The target is a BrnT family toxin from Chloroflexota, or possibly one domain of it. The site spans a helical face, neighbouring strands and their loops, mixing acidic and aromatic side chains.

Target sequence: MWIEDLIWDDYNTEHIAWHQVERREVEEAVWGDVWFKKGPGKKRYYAYSQTREGRYLFVVLDREYDNYFYVVTARDMDDNDKRLYRRGRRR

The binder is an antibody Fv, starting from these heavy and light chains: VH: QVQLQQPGAELVKPGASVKLSCKASGYTDYFYKYNWVKQRPGQGLEWIGNILPYNGNTNYNERFKSKATLTVDTSSSTAYMQLSSLTSDDSAVYYCARLPGSYYPLSYWGQGTLVTVSA VL: EIVMTQAAPSVPVTPGESVSISCRSSKSFQSRYQRQYLYWFLQRPGQSPQLLIYRVSKRASGVPDRFSGSGSGTAFTLRISRVEAEDVGVYYCLQSVTPLRTFGAGTKLELK

Here is the predicted structure of the unmutated complex.
Amino acid sequence: MWIEDLIWDDYNTEHIAWHQVERREVEEAVWGDVWFKKGPGKKRYYAYSQTREGRYLFVVLDREYDNYFYVVTARDMDDNDKRLYRRGRRR
Amino acid sequence: QVQLQQPGAELVKPGASVKLSCKASGYTDYFYKYNWVKQRPGQGLEWIGNILPYNGNTNYNERFKSKATLTVDTSSSTAYMQLSSLTSDDSAVYYCARLPGSYYPLSYWGQGTLVTVSA
Amino acid sequence: EIVMTQAAPSVPVTPGESVSISCRSSKSFQSRYQRQYLYWFLQRPGQSPQLLIYRVSKRASGVPDRFSGSGSGTAFTLRISRVEAEDVGVYYCLQSVTPLRTFGAGTKLELK
């Protein structure tokens, strides 16, 4: 899957901060070793990755123009997310 | 505060290669792409491509894909563009720039390097 | 590839007048999140390009409020009220919606 850039605004930057996630951490996760899963509908994708410091992040993205993706939310992975992530990377 | 430093001029022979540099100072963000832009004398701006410092990923304008090669050295905060097989059509000013994006509302341009391909 | 068209190659103006510069895209920039990555630059004679407007309508830091941007979809406008002599130069629109960025051909603002 190809991502050209992430779409940021004041809303989504503040929204992920409520989950104690910084924009920089989402960038590290998305531009690093990431596993993607198609979500419901035509636009929704889930990104499973780790920050440089090893934090397990679950990121929800909506595809916009071509390969620009809006960051809908980001949070720590729960145990089920980590299991899916480890299995997905194995492939 | 952010500055992009480019050499002022390069004189090169047809058929040769040249490697242009763009050194960033003041602020270094690995998620802020370097863009390269061509401008022939009296002509408009042409986007060549960009490079993401974090992972080295590049995008190229198709018209420049066989002409330009973009690299970055993050330890020295320097981006490079190599132009190959130079012809007179390559004589131009080449800018490096950090263009605004969804997160970065600011734009920074180097002063440009004048490349002259002399027969 | 998205083609950006600035139909007027030059626009003559008298200092103190207001002018508009148009830019049209070959593809609509509609977005559910209301993000249109359309930018305006000024290149004064002998200088590097300078950002004036980002994301259609937002003025860059230090840009006078006599510069304003508008538009949506495929049609975008830069308006300059009370033109001054130092506004002379070439104005470029840029789309950053796709991986392949494209500039308009430029519109030269000239004093009469």

Numbering runs sequentially along each chain, and binder residues are marked heavy or light. All structures and binding outcomes here are computed, and none has been measured. Each mutant is built on, and compared with, the best design so far, called the working design.

## Heavy Tyr32

Tyr32 in heavy CDR1 has no steady target contact. What does heavy p.Tyr32Trp do?

Prediction: The replacement is harmless but brings no gain, and is not kept. Tryptophan finds no steady partner either, which probably explains why the bigger ring matters little.

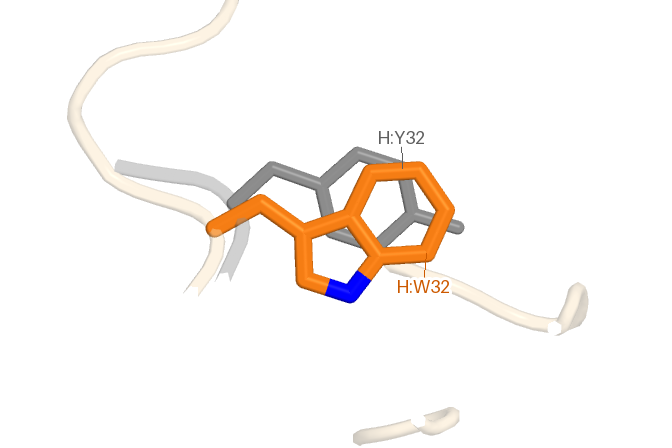
Heavy p.Tyr32Trp, with no target residue near enough to draw; close-ups show old side chains in gray, new ones in orange and target residues in blue. Throughout, dashed lines are the polar contacts of just the one model drawn; some don't hold up in repeat predictions, and the text doesn't count them.

## Heavy Tyr54 and light Phe29

Heavy Tyr54 rests against target Glu28, Trp31 and Arg52, while light Phe29 has no stable contact. How does heavy p.Tyr54Phe + light p.Phe29Asn fare?

Prediction: This mutant is a poorer predicted binder and cannot be placed reliably on the target. The tyrosine hydroxyl may matter, or the light phenylalanine may support its own loop; the pairing cannot separate these possibilities.

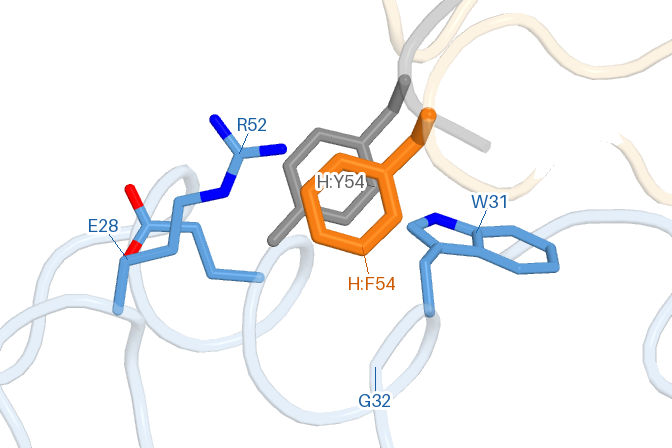
Heavy p.Tyr54Phe with target Glu28, Trp31, Gly32 and Arg52.

## Light Val97

Val97 in light CDR3 leans on target Tyr65. What follows from light p.Val97Gly?

Prediction: Binding is predicted to be far worse, and the binding position becomes uncertain. Glycine removes the nonpolar surface facing the ring and probably loosens the loop.

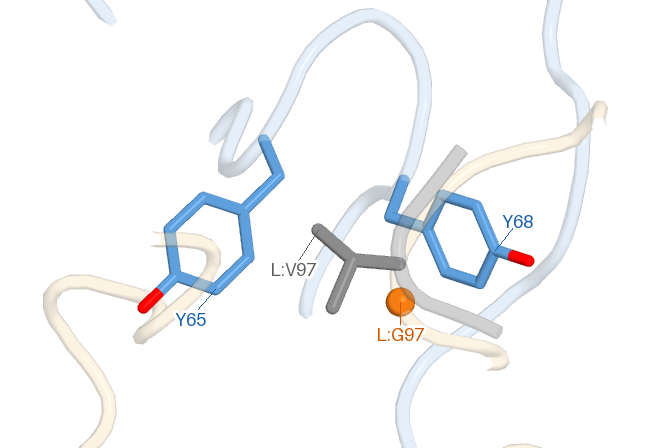
Light p.Val97Gly laid onto the earlier design's pose, with target Tyr65 and Tyr68.

## Heavy Tyr54 and light Tyr33

Heavy Tyr54 covers target Glu28, Trp31 and Arg52. Light Tyr33 hydrogen-bonds to target Asp62 and lies against it, Glu64 and Tyr70. What about heavy p.Tyr54Ile + light p.Tyr33Asn?

Prediction: The pair is predicted to be very harmful, leaving no trustworthy model of the complex. Losing broad rings from two separate patches is a plausible cause, though each replacement's share is unknown.

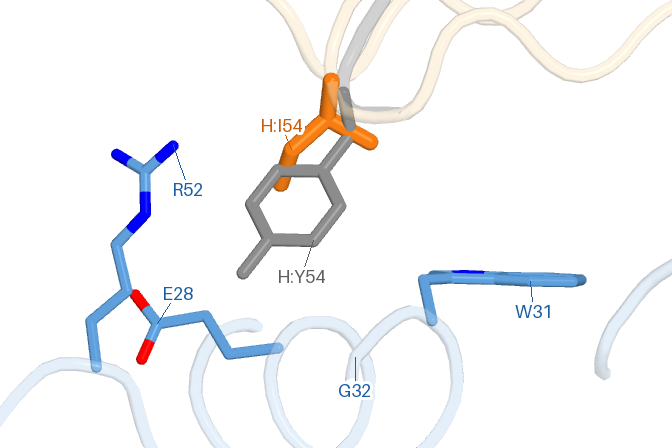
Heavy p.Tyr54Ile laid onto the earlier design's pose, with target Glu28, Trp31, Gly32 and Arg52.

## Light Gln30

Gln30 in light CDR1 only grazes target Tyr65. How does light p.Gln30Leu compare?

Prediction: The mutant is predicted to bind worse, with no dependable placement. So faint an original contact does not explain the loss.

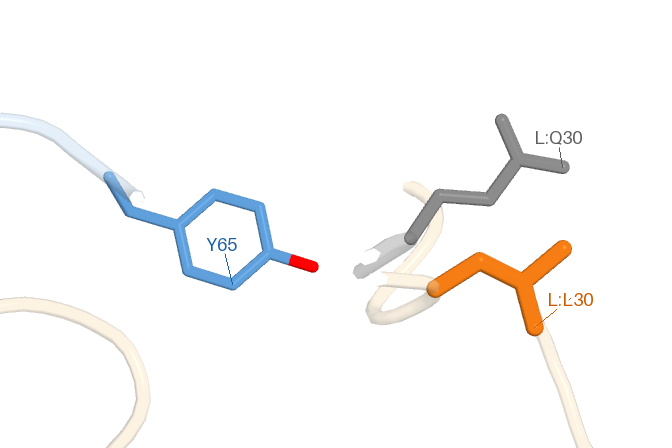
Light p.Gln30Leu with target Tyr65.

## Heavy Phe31

Phe31 in heavy CDR1 sits on target Glu27, Glu28 and Trp31. What is the effect of heavy p.Phe31Leu?

Prediction: The replacement is predicted to be helpful and enters the working design. Leucine still meets target Glu27 and Trp31. Heavy Tyr30 gains hydrogen bonds to target Glu28 and Arg52, and heavy Asp29 shifts its salt bridge from target Arg23 to Arg24. The smaller side chain may let the loop settle better against the helix.

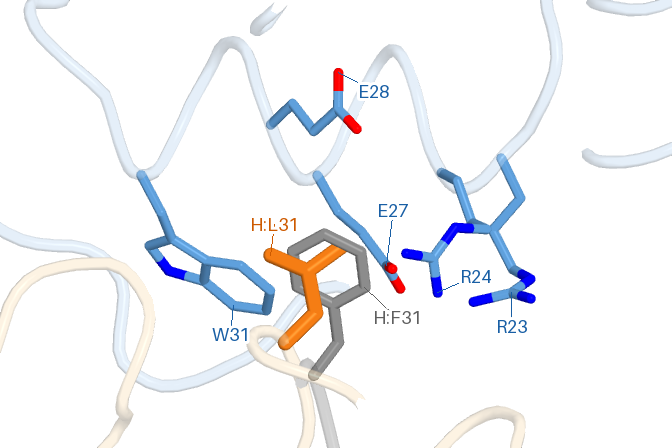
Heavy p.Phe31Leu with target Arg23, Arg24, Glu27, Glu28 and Trp31.

## Heavy Leu52 and Tyr103

Heavy Leu52 touches target Trp31, and heavy Tyr103 touches target Trp8 and Arg23. What comes of heavy p.Leu52Ile + p.Tyr103Trp?

Prediction: Predicted binding worsens. Both new residues keep the same partners, but heavy Tyr104 loses a hydrogen bond to target Arg23. Either altered shape could fit less well; the contacts do not settle which.

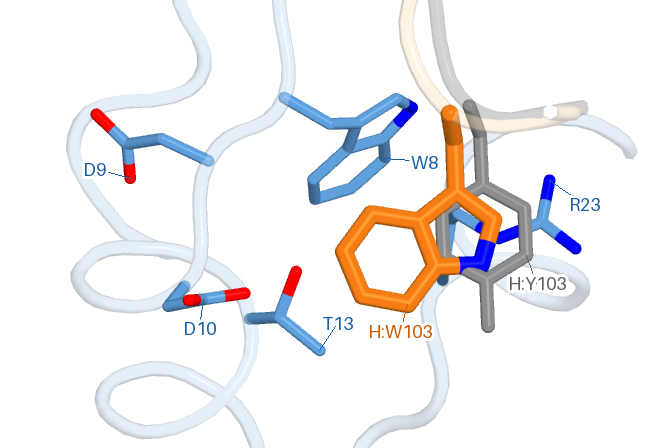
Heavy p.Tyr103Trp with target Trp8, Asp9, Asp10, Thr13 and Arg23.

## Light Thr98 and Pro99

Light Thr98 brushes target Asp66 and Tyr68, while light Pro99 nestles against both and Glu4. How does light p.Thr98Asn + p.Pro99Lys perform?

Prediction: The combination is predicted to be harmful. Asparagine touches target Asp66 and bonds to it through its own backbone, and lysine lies along target Trp2 and Glu4. However, light Ser96 loses its backbone bond to target Tyr68, and light Val97 leaves target Tyr65. Proline's rigidity may help hold this loop in place.

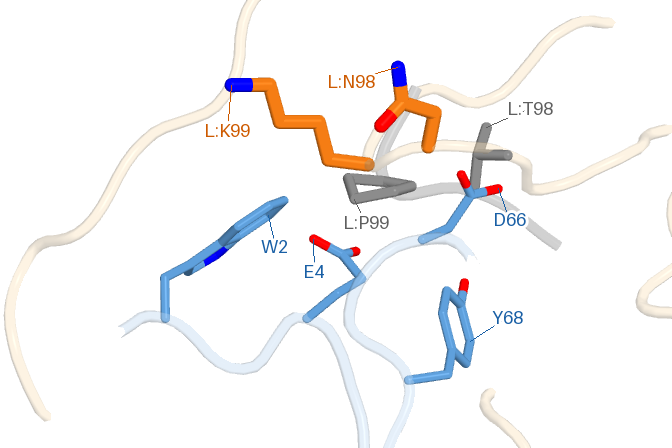
Light p.Thr98Asn + p.Pro99Lys with target Trp2, Glu4, Asp66 and Tyr68.

## Light Tyr37

Tyr37 in light CDR1 contacts target Tyr68. What does light p.Tyr37Arg change?

Prediction: This mutant is a better predicted binder and becomes the working design. Arginine keeps that contact, adding a salt bridge to target Asp5 and a hydrogen bond to target Tyr65. Its long, positively charged side chain seems to suit an acid flanked by rings, despite some lost heavy-chain contacts.

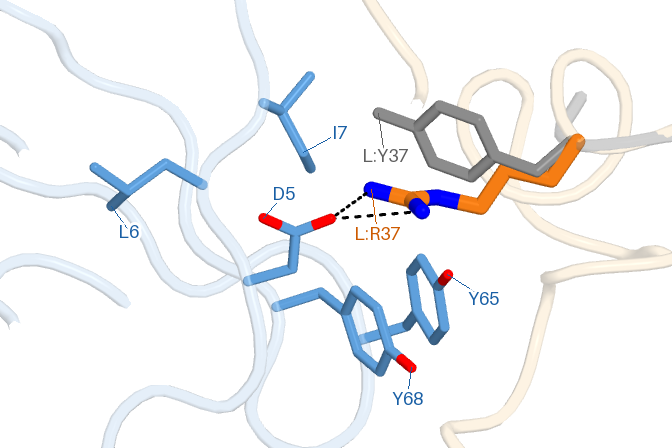
Light p.Tyr37Arg with target Asp5, Leu6, Ile7, Tyr65 and Tyr68.

## Heavy Tyr104

Tyr104 in heavy CDR3 lies against target Arg23 and hydrogen-bonds to it and Glu27. What happens with heavy p.Tyr104Ser?

Prediction: The replacement is predicted to be harmless, with no gain, so tyrosine stays. Serine makes no lasting contact, suggesting that the tyrosine's interactions contribute little overall.

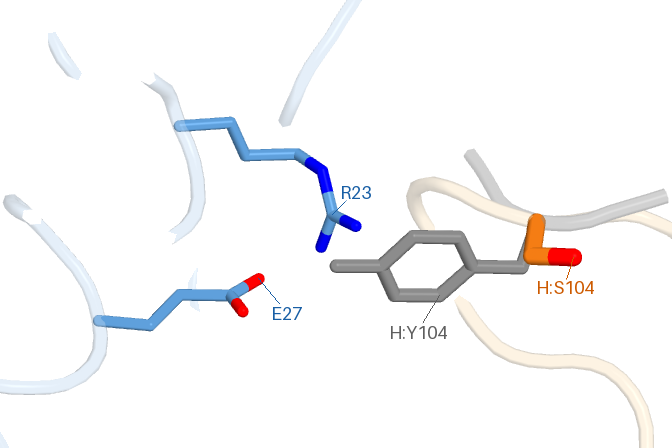
Heavy p.Tyr104Ser with target Arg23 and Glu27.

## Heavy Asn57 and light Ser31

Heavy Asn57 has no steady partner, and light Ser31 now only skims target Glu64 and Tyr65. Where does heavy p.Asn57Arg + light p.Ser31Asn lead?

Prediction: The mutant is predicted to bind better, and both replacements are carried forward. Arginine rests on target Trp2, while asparagine hydrogen-bonds to the backbone of target Glu64. Longer reach may help at both places, but this mutant cannot divide the credit.

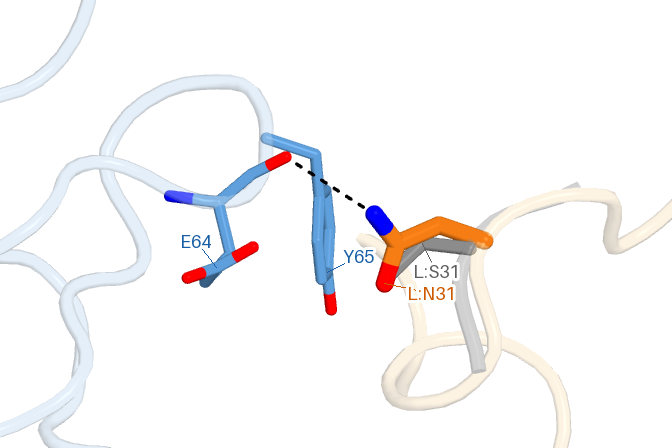
Light p.Ser31Asn with target Glu64 and Tyr65.

## Heavy Asn55

Asn55 in heavy CDR2 hydrogen-bonds to the backbone of target Trp31. How does heavy p.Asn55Ser turn out?

Prediction: It gives a far poorer predicted binder. Serine hardly reaches target Trp31, and heavy Lys33 and Asn59 both lose their hold on target Glu4. The asparagine amide probably anchors this region at a distance serine cannot span.

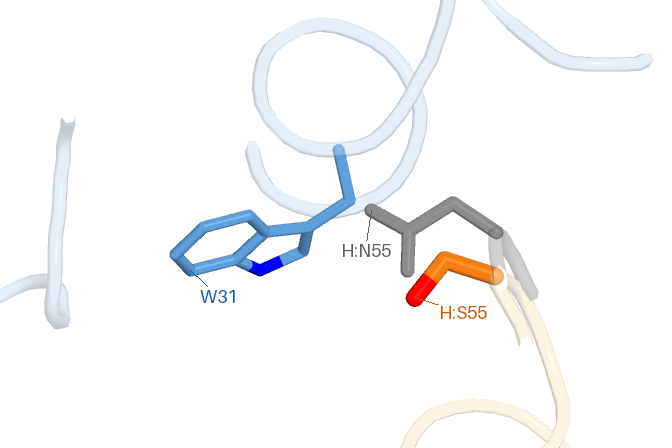
Heavy p.Asn55Ser with target Trp31.

## Light Asn31

Light Asn31 bonds to the backbone of target Glu64. What does light p.Asn31Val do?

Prediction: The replacement is predicted to be harmful. Valine has no side-chain hydrogen-bonding group and makes no steady contact. This supports a role for the asparagine amide, which appears to reach better than the earlier serine.

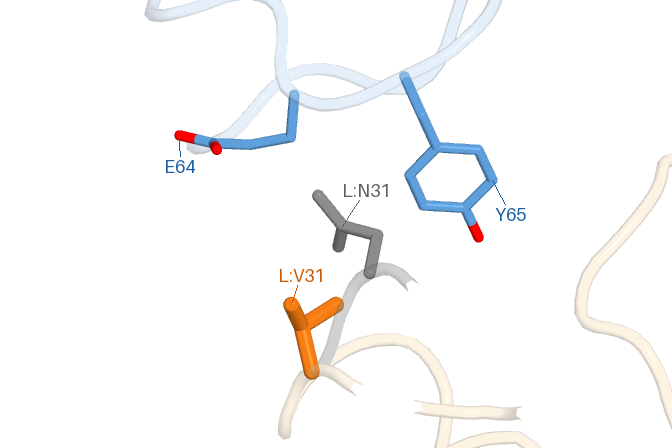
Light p.Asn31Val with target Glu64 and Tyr65.

## Heavy Gly101

Gly101 in heavy CDR3 makes no consistent target contact. What about heavy p.Gly101Ser?

Prediction: Predicted binding is about the same, and glycine is retained. Serine also stays clear of the target, so the loop seems to accept a small side chain without benefiting.

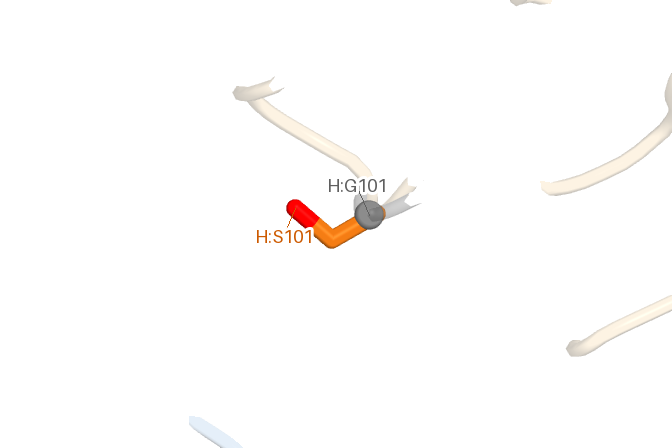
Heavy p.Gly101Ser, with no target residue close enough to draw.

## Light Tyr33 and Pro99

Light Tyr33 now lies on target Ile7, Glu64 and Tyr70, and light Pro99 on target Glu4 and Tyr68. How does light p.Tyr33Arg + p.Pro99Ser fare?

Prediction: This mutant is predicted to bind worse. Arginine keeps the tyrosine's partners and forms a salt bridge with target Glu64; serine still touches target Glu4, and its backbone bonds to target Asp66. Yet light Asn31 and Val97 lose their hydrogen bonds to the target. Those losses may outweigh the gains, though neither replacement can be blamed alone.

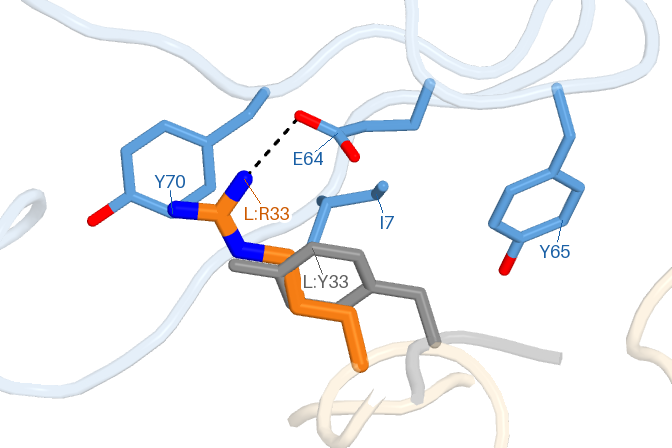
Light p.Tyr33Arg with target Ile7, Glu64, Tyr65 and Tyr70.

## Heavy Tyr27

Tyr27 in heavy CDR1 just reaches target Arg24. What results from heavy p.Tyr27Ser?

Prediction: The replacement is predicted to be neutral and is not adopted. Serine has no steady contact, and the ring was probably too peripheral to be missed.

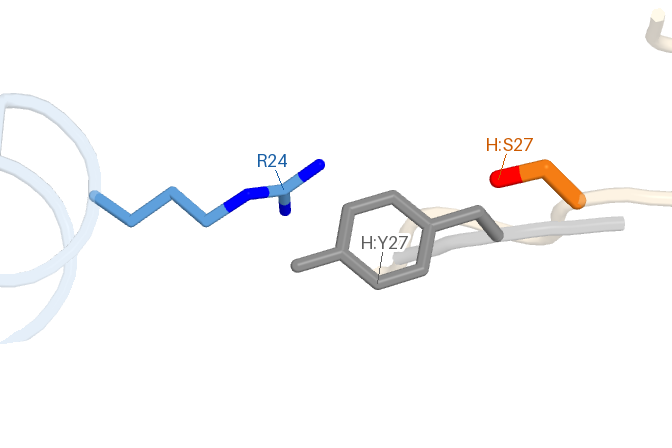
Heavy p.Tyr27Ser with target Arg24.

## Light Ser96

Ser96 in light CDR3 now makes only glancing contact with target Tyr65 and Tyr68. What is the effect of light p.Ser96Val?

Prediction: The mutant is predicted to bind much worse. Valine grazes target Tyr68, while light Asn31 loses its bond to target Glu64 and heavy Leu31 leaves target Glu28. The direct contacts do not explain so large a drop; a branched side chain may distort the loop.

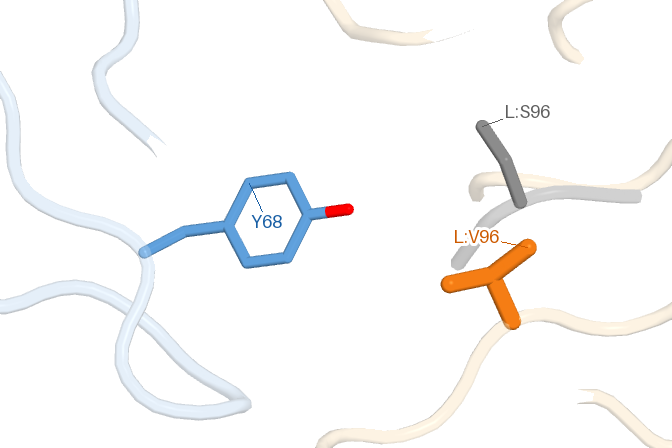
Light p.Ser96Val with target Tyr68.

## Light Val97

Light Val97 rests on target Tyr65, and its backbone now bonds to target Tyr65 and Tyr68. How does light p.Val97Leu compare?

Prediction: The result is a poorer predicted binder. Leucine still touches target Tyr65, but both backbone bonds disappear. Taken with the glycine mutant, this suggests that valine's compact, branched shape positions the backbone while covering the ring.

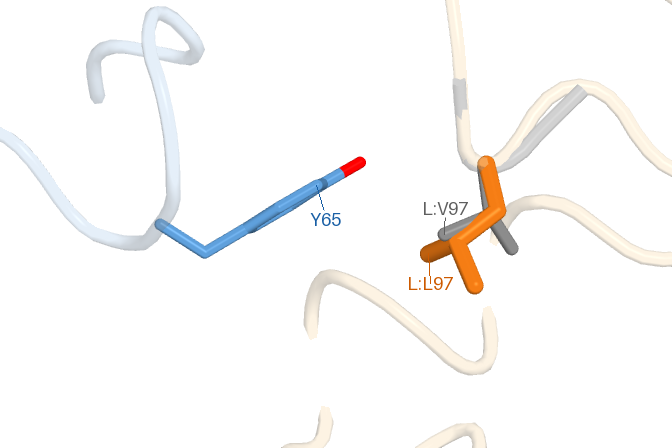
Light p.Val97Leu with target Tyr65.

## The final design

The best design overall carries heavy p.Phe31Leu + p.Asn57Arg and light p.Ser31Asn + p.Tyr37Arg. It is predicted to bind far better than the start, with a confidently modelled interface.

Final sequences: VH: QVQLQQPGAELVKPGASVKLSCKASGYTDYLYKYNWVKQRPGQGLEWIGNILPYNGRTNYNERFKSKATLTVDTSSSTAYMQLSSLTSDDSAVYYCARLPGSYYPLSYWGQGTLVTVSA VL: EIVMTQAAPSVPVTPGESVSISCRSSKSFQNRYQRQRLYWFLQRPGQSPQLLIYRVSKRASGVPDRFSGSGSGTAFTLRISRVEAEDVGVYYCLQSVTPLRTFGAGTKLELK

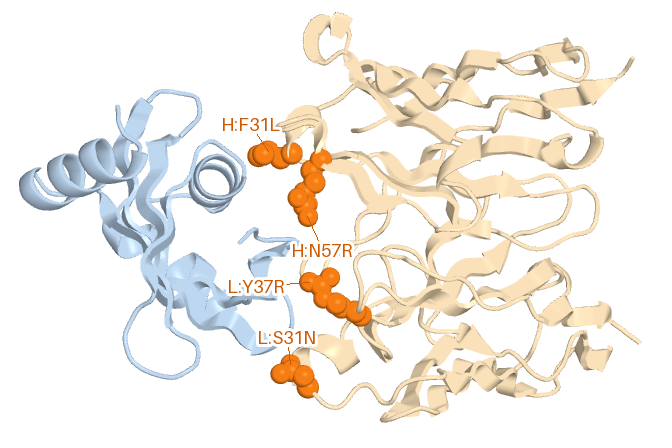
The final complex, with the target pale blue, the binder pale orange and side chains that differ from the start as orange spheres.

## What does this target want from a binder?

On the helical face, the predictions favor leucine over phenylalanine at heavy 31, beside target Glu27 and Glu28, and asparagine at heavy 55 to reach the backbone of target Trp31. Heavy Lys33 and Asn59 hold target Glu4 in the model, though neither is varied.

Along the strands, they favor arginine at light 37 for target Asp5, asparagine at light 31 for the backbone of target Glu64, and a small serine at light 96 next to a compact valine at light 97 for target Tyr65 and Tyr68. Evidence for heavy Leu52, Tyr54, Arg57 and Tyr103, and for light Tyr33 and Pro99, is weaker because it comes only from paired replacements.

The replacements tried at heavy 27, 32, 101 and 104 make little predicted difference. The predictions argue against shortening heavy Asn55, putting nonpolar side chains at light 30, 31 or 96, resizing light Val97, or gaining a new contact at the cost of existing backbone hydrogen bonds.